# Side-chain substitutions in a minibinder against ribosomal protein uL13

The target is large ribosomal subunit protein uL13 from a Planctomycetota bacterium.

Target sequence: MHQTTFTHPSKIQRGWYQASAKGQVLGRLATRVAKALMGRTKADWTPHVDNGDFVVVTDADKVEVTGNKLETHIYRFHSGYFGGLTLMPLGKLKEKNPERVIELAVKRMLPKTVQGRHQLKRLKVYKGATHPHTGTKPAQLP

Starting binder sequence: QYFSFIEDEEMRLLFLTHLEFTVDMILEEGGEISEDNAEKIIRAFAAYYNLSEENVREALEEIIAEYQ

Predicted starting complex, target first:
């Protein structure tokens, strides 16, 4: 009689981290966030196991977007005969939706896989200083 | 990583984030990335970032494919 053996699933314990985006350069913040989401700082990291953590980012409206000469030009393309296409510099887009700027910057640093999409979902970005995850007691993002 | 036509990593991130946000915003407003709109985006971003239109087209097509 042949018996099928089952591998016991690994239990992943996920921590919580937090960081304020206030005064942080977008790329440097995104790198720190992505590393925590991927779990790459953990001793037990392996490429096929998603051991990453949750990250809360606050003050998204205060993140710094460098490359200021690119922000001094605003180009608008008008196609008036079919409703117009308005293109905005990144600084204007940050004013409209600062959470999305940070989310997309972090997304660019994650794998383009199902695992990367799951990692991105553990990112929680908030425009102001408060967030609803205080019960998790997040540690300071290193 | 694959868009090495921008050598500076911070500028590459800004370009890709800006391009993707532009696509994201158009789609959220119920629009489409028509061939005409894609060409306008490509010309504007190439001029804005001082890049070739072919390089911007490559990045735009990859971003659009991620939404499909």

All structures and outcomes described here are computed predictions, and none is an experimental measurement.

## 1. Glu10→Met/Leu14→Trp/Thr17→His

This candidate is a much poorer predicted binder than its parent, the starting design. In the parent's first helix, Leu14 lies against target Val65, Thr66 and Leu90, and Thr17 against target Ala105. Larger rings may crowd these sites, but the candidate cannot be placed reliably on the target, so the cause is uncertain.

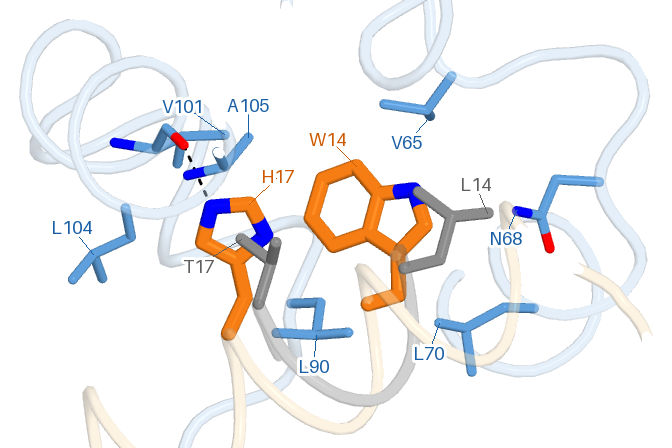
Leu14→Trp and Thr17→His near target Val65, Leu90 and Ala105, with old side chains gray, new ones orange and target residues blue. Dashes in these pictures mark polar contacts in a single prediction; some don't hold up in repeat predictions, and the text doesn't count them.

## 2. Glu10→Arg/Leu13→Ala

The pair is expected to give a far weaker binder. Leu13 in helix 1 contacts target Gly27, Ala105, Arg108 and Met109, whereas alanine only grazes Met109. Arg10 also brings a positive charge near target Arg28. Lost packing and repulsion could both contribute.

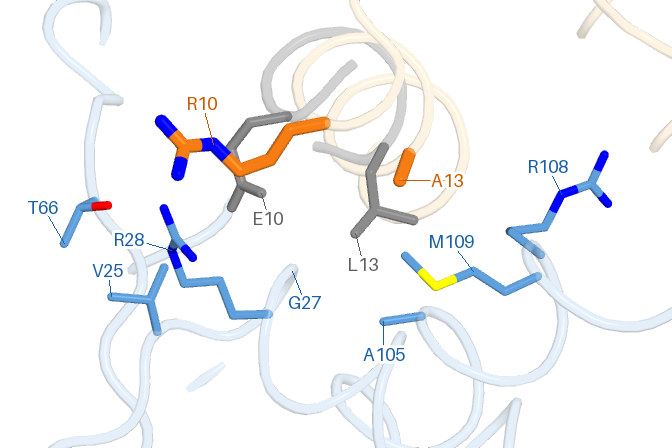
Glu10→Arg and Leu13→Ala with target Gly27, Arg28, Ala105, Arg108 and Met109.

## 3. Leu13→Lys/Ala44→Pro/Ile63→Leu

These substitutions make a far poorer predicted binder, with no dependable bound structure. Lysine would place a positive charge where binder Leu13 meets target Arg108 and Met109. Proline could distort helix 2 where Ala44 touches target Phe77. Neither explanation can be checked against contacts.

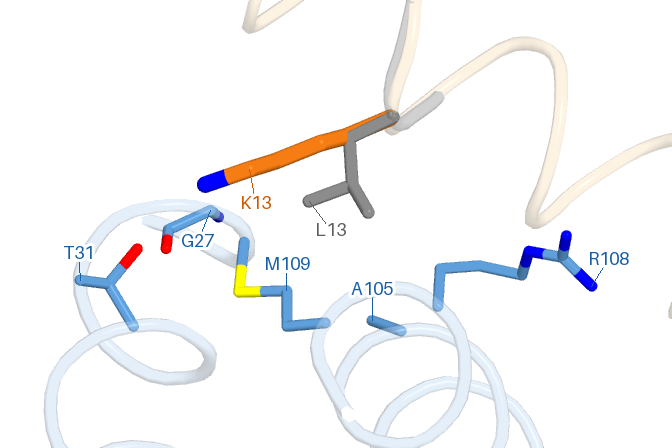
Leu13→Lys, laid onto the parent's pose, near target Gly27, Ala105, Arg108 and Met109.

## 4. Glu10→Asp/Leu14→Val/Phe21→Tyr

The candidate is predicted to bind about as well as the parent, which is retained. Tyr21 in helix 1 preserves the phenylalanine's contacts with target Leu93, Arg100, Val101 and Leu104, suggesting room for a hydroxyl. Val14 keeps only target Val65, and Asp10 gives up an already marginal contact.

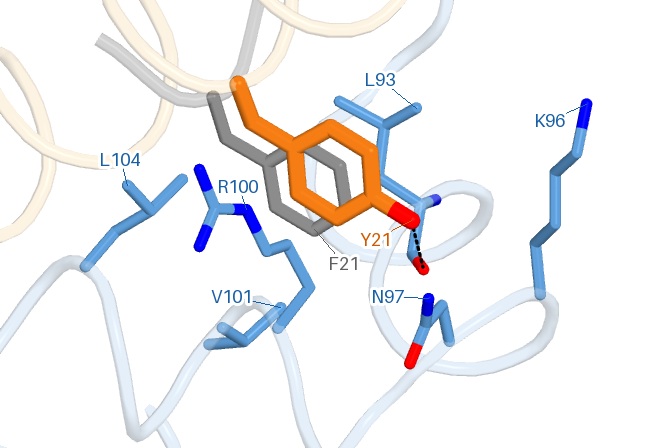
Phe21→Tyr among target Leu93, Arg100, Val101 and Leu104.

## 5. Leu13→Tyr/Ile41→Phe

A much weaker binder is expected. Tyr13 hydrogen-bonds to the backbone of target Ala105 but loses the leucine's contact with target Arg108, and binder Glu66 loses its salt bridge to that arginine. Phe41 in helix 2 scarcely reaches the target. The ring at 13 may disturb the fit around Arg108, though its effect is not isolated.

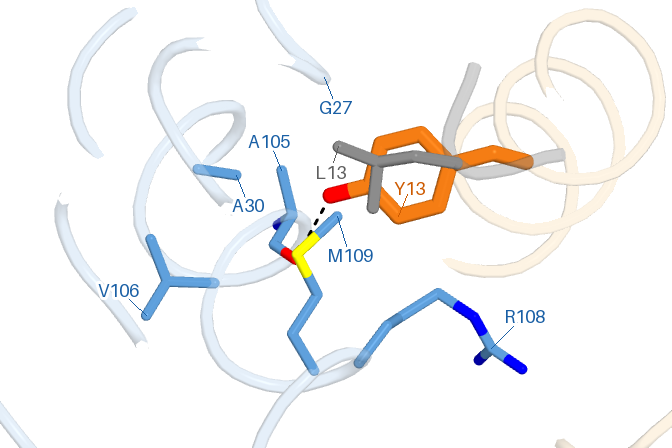
Leu13→Tyr beside target Gly27, Ala105, Arg108 and Met109.

## 6. Leu14→Ala/Leu16→Ile/Glu62→Val

This combination is a poorer predicted binder. Ala14 only brushes target Val65, Thr66 and Leu90, so a methyl group seems too small for this site. Ile16 still lies against target Arg108, while Val62 removes an acid that lightly touched target Lys112.

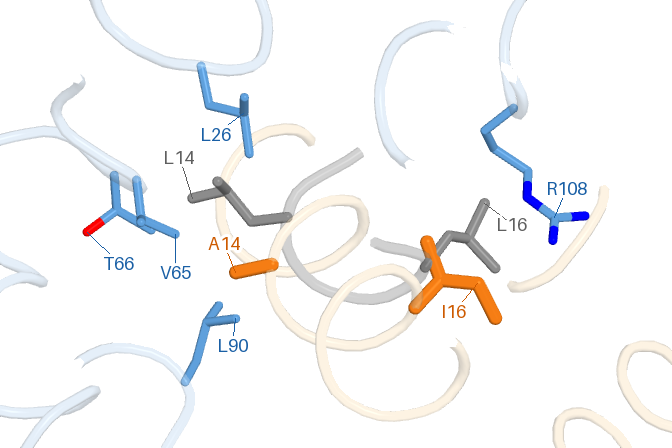
Leu14→Ala and Leu16→Ile with target Val65, Thr66, Leu90 and Arg108.

## 7. Thr22→Val/Asp24→Tyr/Asn37→Met

The candidate is expected to be a weaker binder. Asp24 in helix 1 forms a salt bridge with target Arg100, which Tyr24 touches but cannot pair with by charge. Val22 gains packing against target Leu87, while Met37 largely withdraws from target Leu85. The missing salt bridge is a plausible cause.

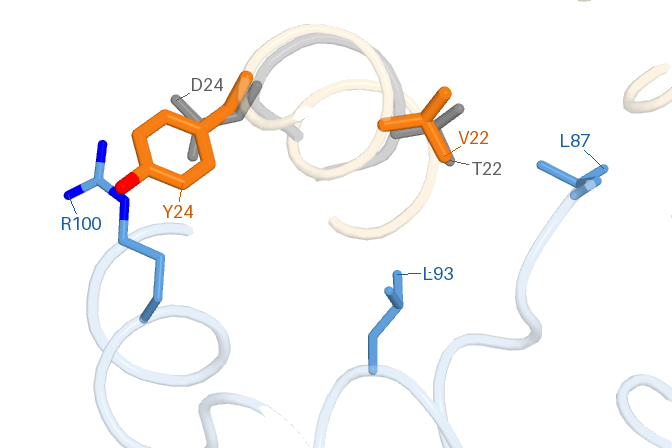
Asp24→Tyr and Thr22→Val near target Leu87, Leu93 and Arg100.

## 8. Leu14→Ile/Asp24→Glu/Tyr48→Glu

This candidate is a better predicted binder and becomes the parent. Ile14 keeps hydrophobic contact with target Val65 and Leu90. The longer Glu24 preserves the salt bridge to target Arg100 and also reaches target Leu104. In helix 2, Glu48 exchanges the tyrosine's packing against target His73 for a backbone hydrogen bond to it and contact with target Phe77, while binder Tyr49 now lies against His73. The gain cannot be assigned to any one substitution.

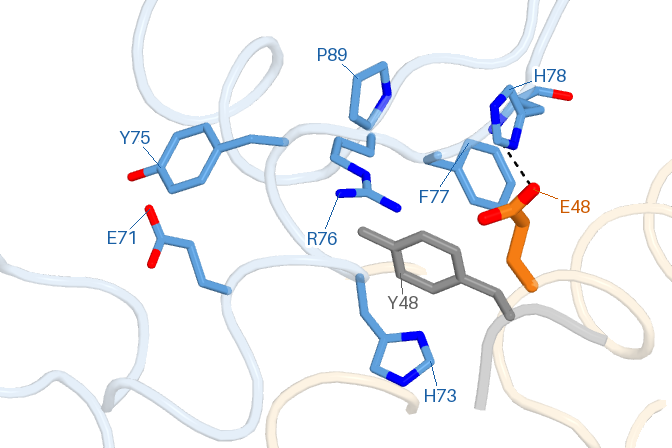
Tyr48→Glu near target His73, Arg76 and Phe77.

## 9. Phe21→Pro/Glu48→Ala

The result is a much poorer predicted binder. Phe21 spans target Leu93, Asn97, Arg100, Val101 and Leu104, of which proline reaches only Leu104. Proline also lacks the amide hydrogen needed for regular helical bonding. Ala48 still touches target Phe77 but loses the bond to His73. Position 21 is the likelier source of the loss.

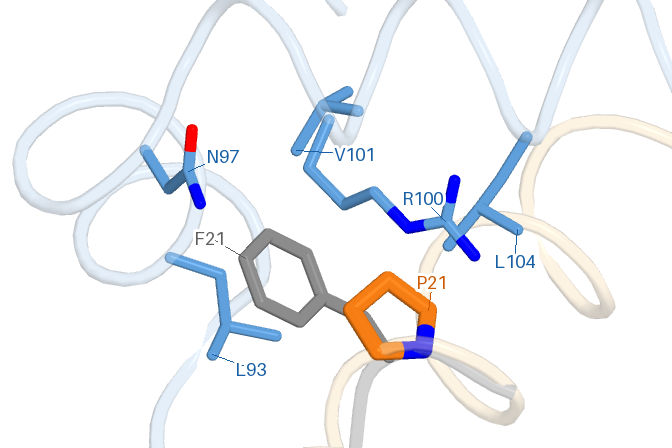
Phe21→Pro facing target Leu93, Asn97, Arg100, Val101 and Leu104.

## 10. Ser4→Gly/Thr17→Val

The pair is expected to make a stronger binder and is carried forward in the new parent. Thr17 touches only target Val101 in the previous parent, whereas Val17 also contacts target Leu104 and Ala105. Replacing a hydroxyl with a methyl at nearly constant size probably suits this nonpolar surface. Neither residue at loop position 4 makes lasting target contact, although an indirect effect remains possible.

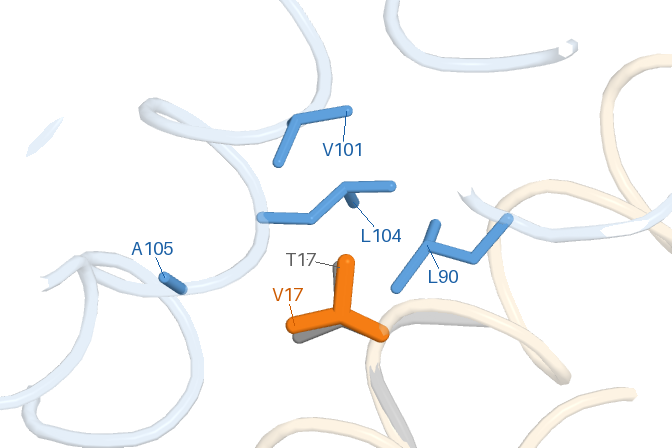
Thr17→Val against target Val101, Leu104 and Ala105.

## 11. Asn37→Trp/Glu48→Ser

This candidate is a comparable predicted binder, and the parent stays. Trp37 in helix 2 contacts target Leu85, as asparagine does. Ser48 loses target Phe77 and only skims His73, suggesting that packing from position 48 is dispensable.

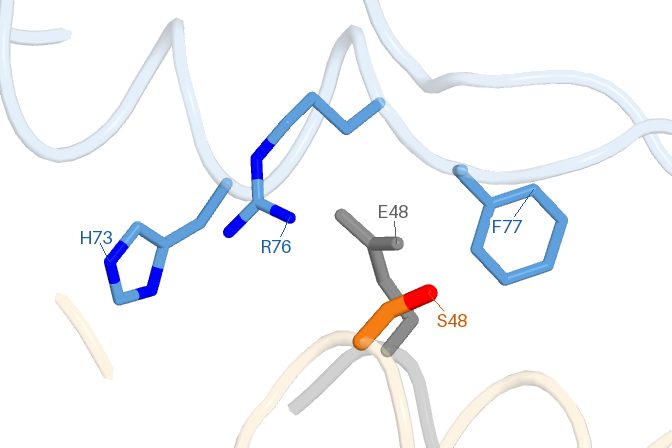
Glu48→Ser near target His73, Arg76 and Phe77.

## 12. Ala44→Leu/Glu48→Tyr

Predicted binding is essentially unchanged, so neither substitution is kept. Leu44 adds target Leu87 to the existing Phe77 contact. Tyr48 leaves Phe77 for target Leu70, His73, Ile74 and Leu87, and hydrogen-bonds to the Leu70 backbone. The contacts do not explain why this broader interface brings no gain.

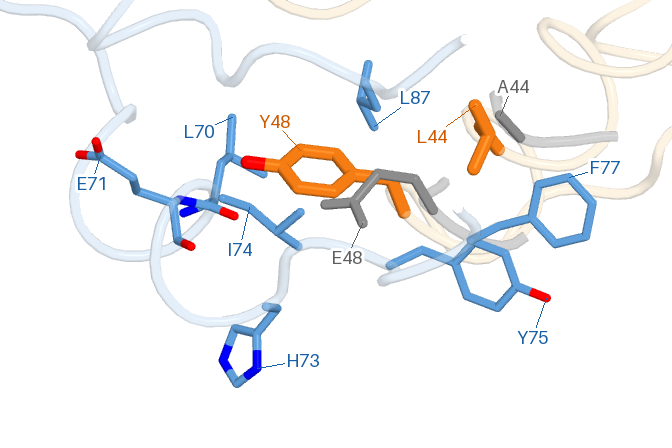
Glu48→Tyr and Ala44→Leu with target Leu70, His73, Ile74, Phe77 and Leu87.

## 13. Leu16→Pro/Phe21→Met/Glu48→Tyr

The candidate is a poorer predicted binder. Met21 loses the ring's contacts with target Asn97 and Leu104. Pro16 still touches target Arg108 but may strain helix 1, and binder Glu66 loses its salt bridge to that arginine. Because Tyr48 is tolerated in candidate 12, the helix 1 substitutions are the more probable causes.

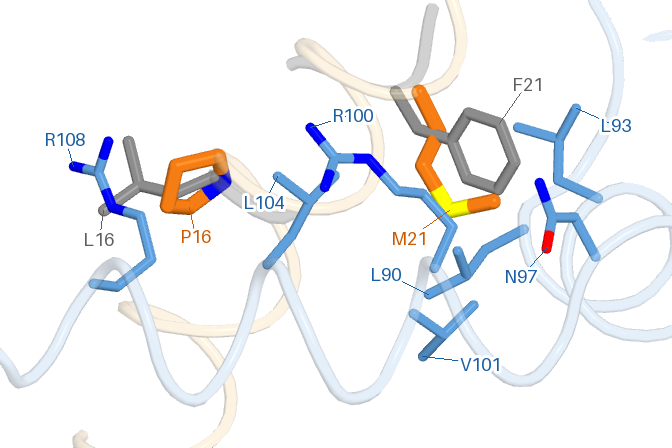
Phe21→Met and Leu16→Pro with target Leu93, Asn97, Leu104 and Arg108.

## 14. Val17→Ile/Glu20→Lys

These changes are expected to give a far weaker binder. Glu20 in helix 1 forms salt bridges with target Lys107 and Arg108. Lysine removes them and sets a positive charge near target Lys107 and Lys112. This reversal probably dominates, although Ile17 also loses target Val101 and binder Leu13 parts from target Arg108 and Met109.

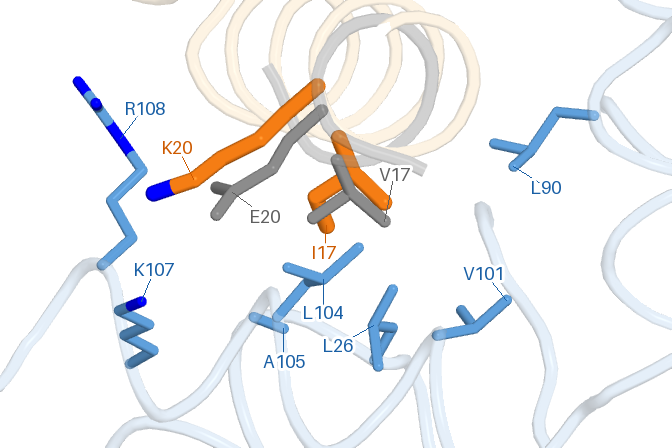
Val17→Ile and Glu20→Lys near target Val101, Leu104, Lys107 and Arg108.

## 15. Val17→Trp/Glu24→Leu/Ala44→Met

A much poorer predicted binder results. Trp17 reaches target Leu26 but leaves Val101 and Leu104. Binder Leu13 and Ile14 lose target Met109 and Val65, respectively, as if the large ring displaces helix 1. Leu24 forfeits the salt bridge to target Arg100. Met44 adds contacts with target Phe82 and Leu87, which evidently do not compensate.

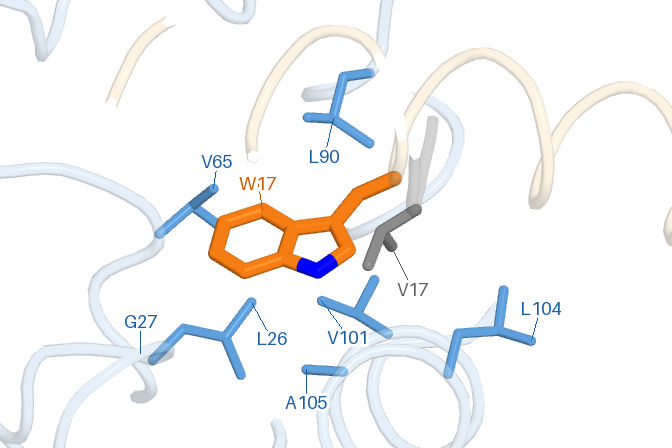
Val17→Trp among target Leu26, Val101, Leu104 and Ala105.

## 16. Lys40→Arg/Glu48→Trp

The candidate is expected to be a binder of similar strength, and the parent is retained. Arg40 in helix 2 keeps the lysine's hydrogen bond to the backbone of target Phe82 and adds one to Gly83. Trp48 extends from target Phe77 to Leu87 and Met88. As in candidate 12, additional helix 2 contacts bring no evident advantage.

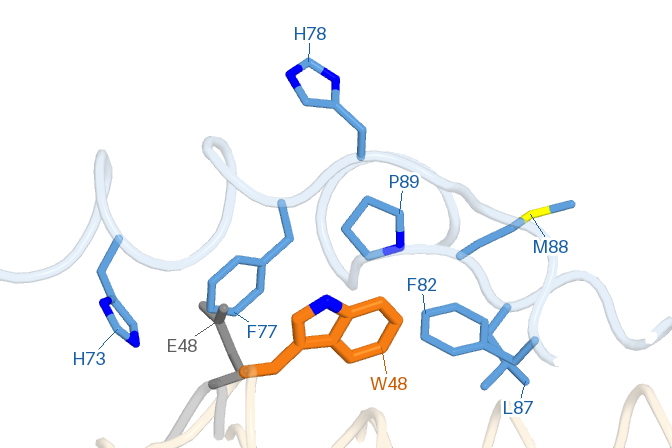
Glu48→Trp beside target Phe77, Leu87 and Met88.

## 17. Ile41→Leu/Tyr49→Arg

This pair gives an equivalent predicted binder and is not adopted. Leu41 settles against target Leu87, which isoleucine only grazes, while Arg49 loses the tyrosine's contact with target His73. These helix 2 changes may offset each other, or both may matter little.

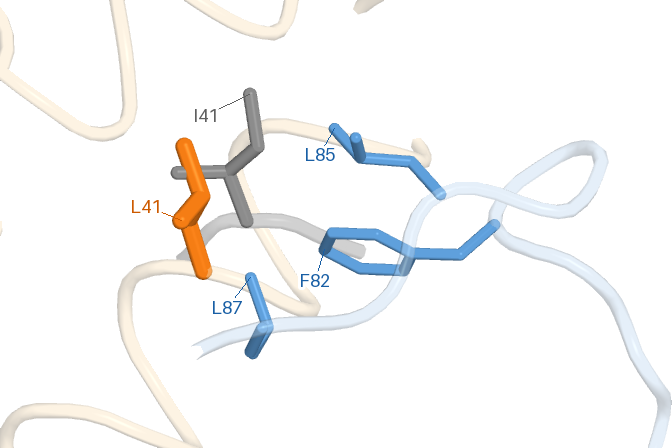
Ile41→Leu near target Phe82, Leu85 and Leu87.

## The final design and what the target favors

The best design is candidate 10, which carries Ser4→Gly/Leu14→Ile/Thr17→Val/Asp24→Glu/Tyr48→Glu. It is a far better predicted binder than the starting design, and its interface is modelled with confidence.

Final binder sequence: QYFGFIEDEEMRLIFLVHLEFTVEMILEEGGEISEDNAEKIIRAFAAEYNLSEENVREALEEIIAEYQ

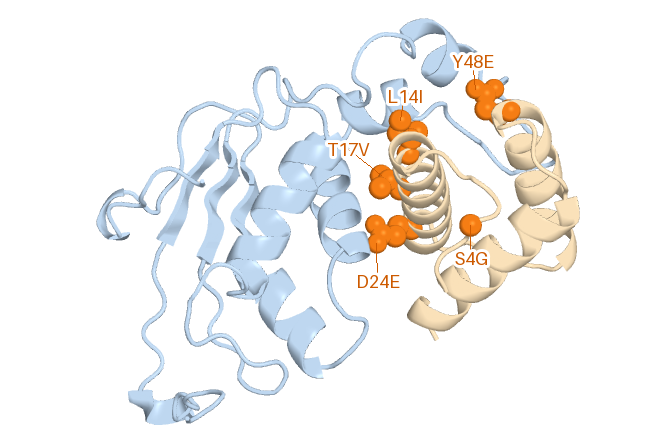
The final complex, with the target pale blue, the binder pale orange and side chains that differ from the start as orange spheres.

The predictions favor a binder whose first helix presents well-fitted hydrophobic side chains, although every preference is inferred from combined substitutions. Leucine suits position 13, against target Ala105, Arg108 and Met109. Position 14 favors a branched aliphatic residue beside target Val65, and position 17 a compact valine against target Val101, Leu104 and Ala105. Position 21 favors phenylalanine or tyrosine between target Leu93 and Leu104.

Acidic residues are favored around this patch, with binder Glu20 paired to target Lys107 and Arg108, and Glu24 to target Arg100. Binder Glu66 also pairs with target Lys107, Arg108 and Lys112, and binder His18 hydrogen-bonds to the target backbone at Met88 and Leu90, but neither position is varied here.

Helix 2 is more permissive, especially at position 48, and extra contacts there alone yield no predicted gain. The predictions disfavor alanine at 13 or 14, bulky rings at 13, 14 or 17, proline within the contacting helices, loss of the acid at 20 or 24, and positive charge facing the target's basic residues.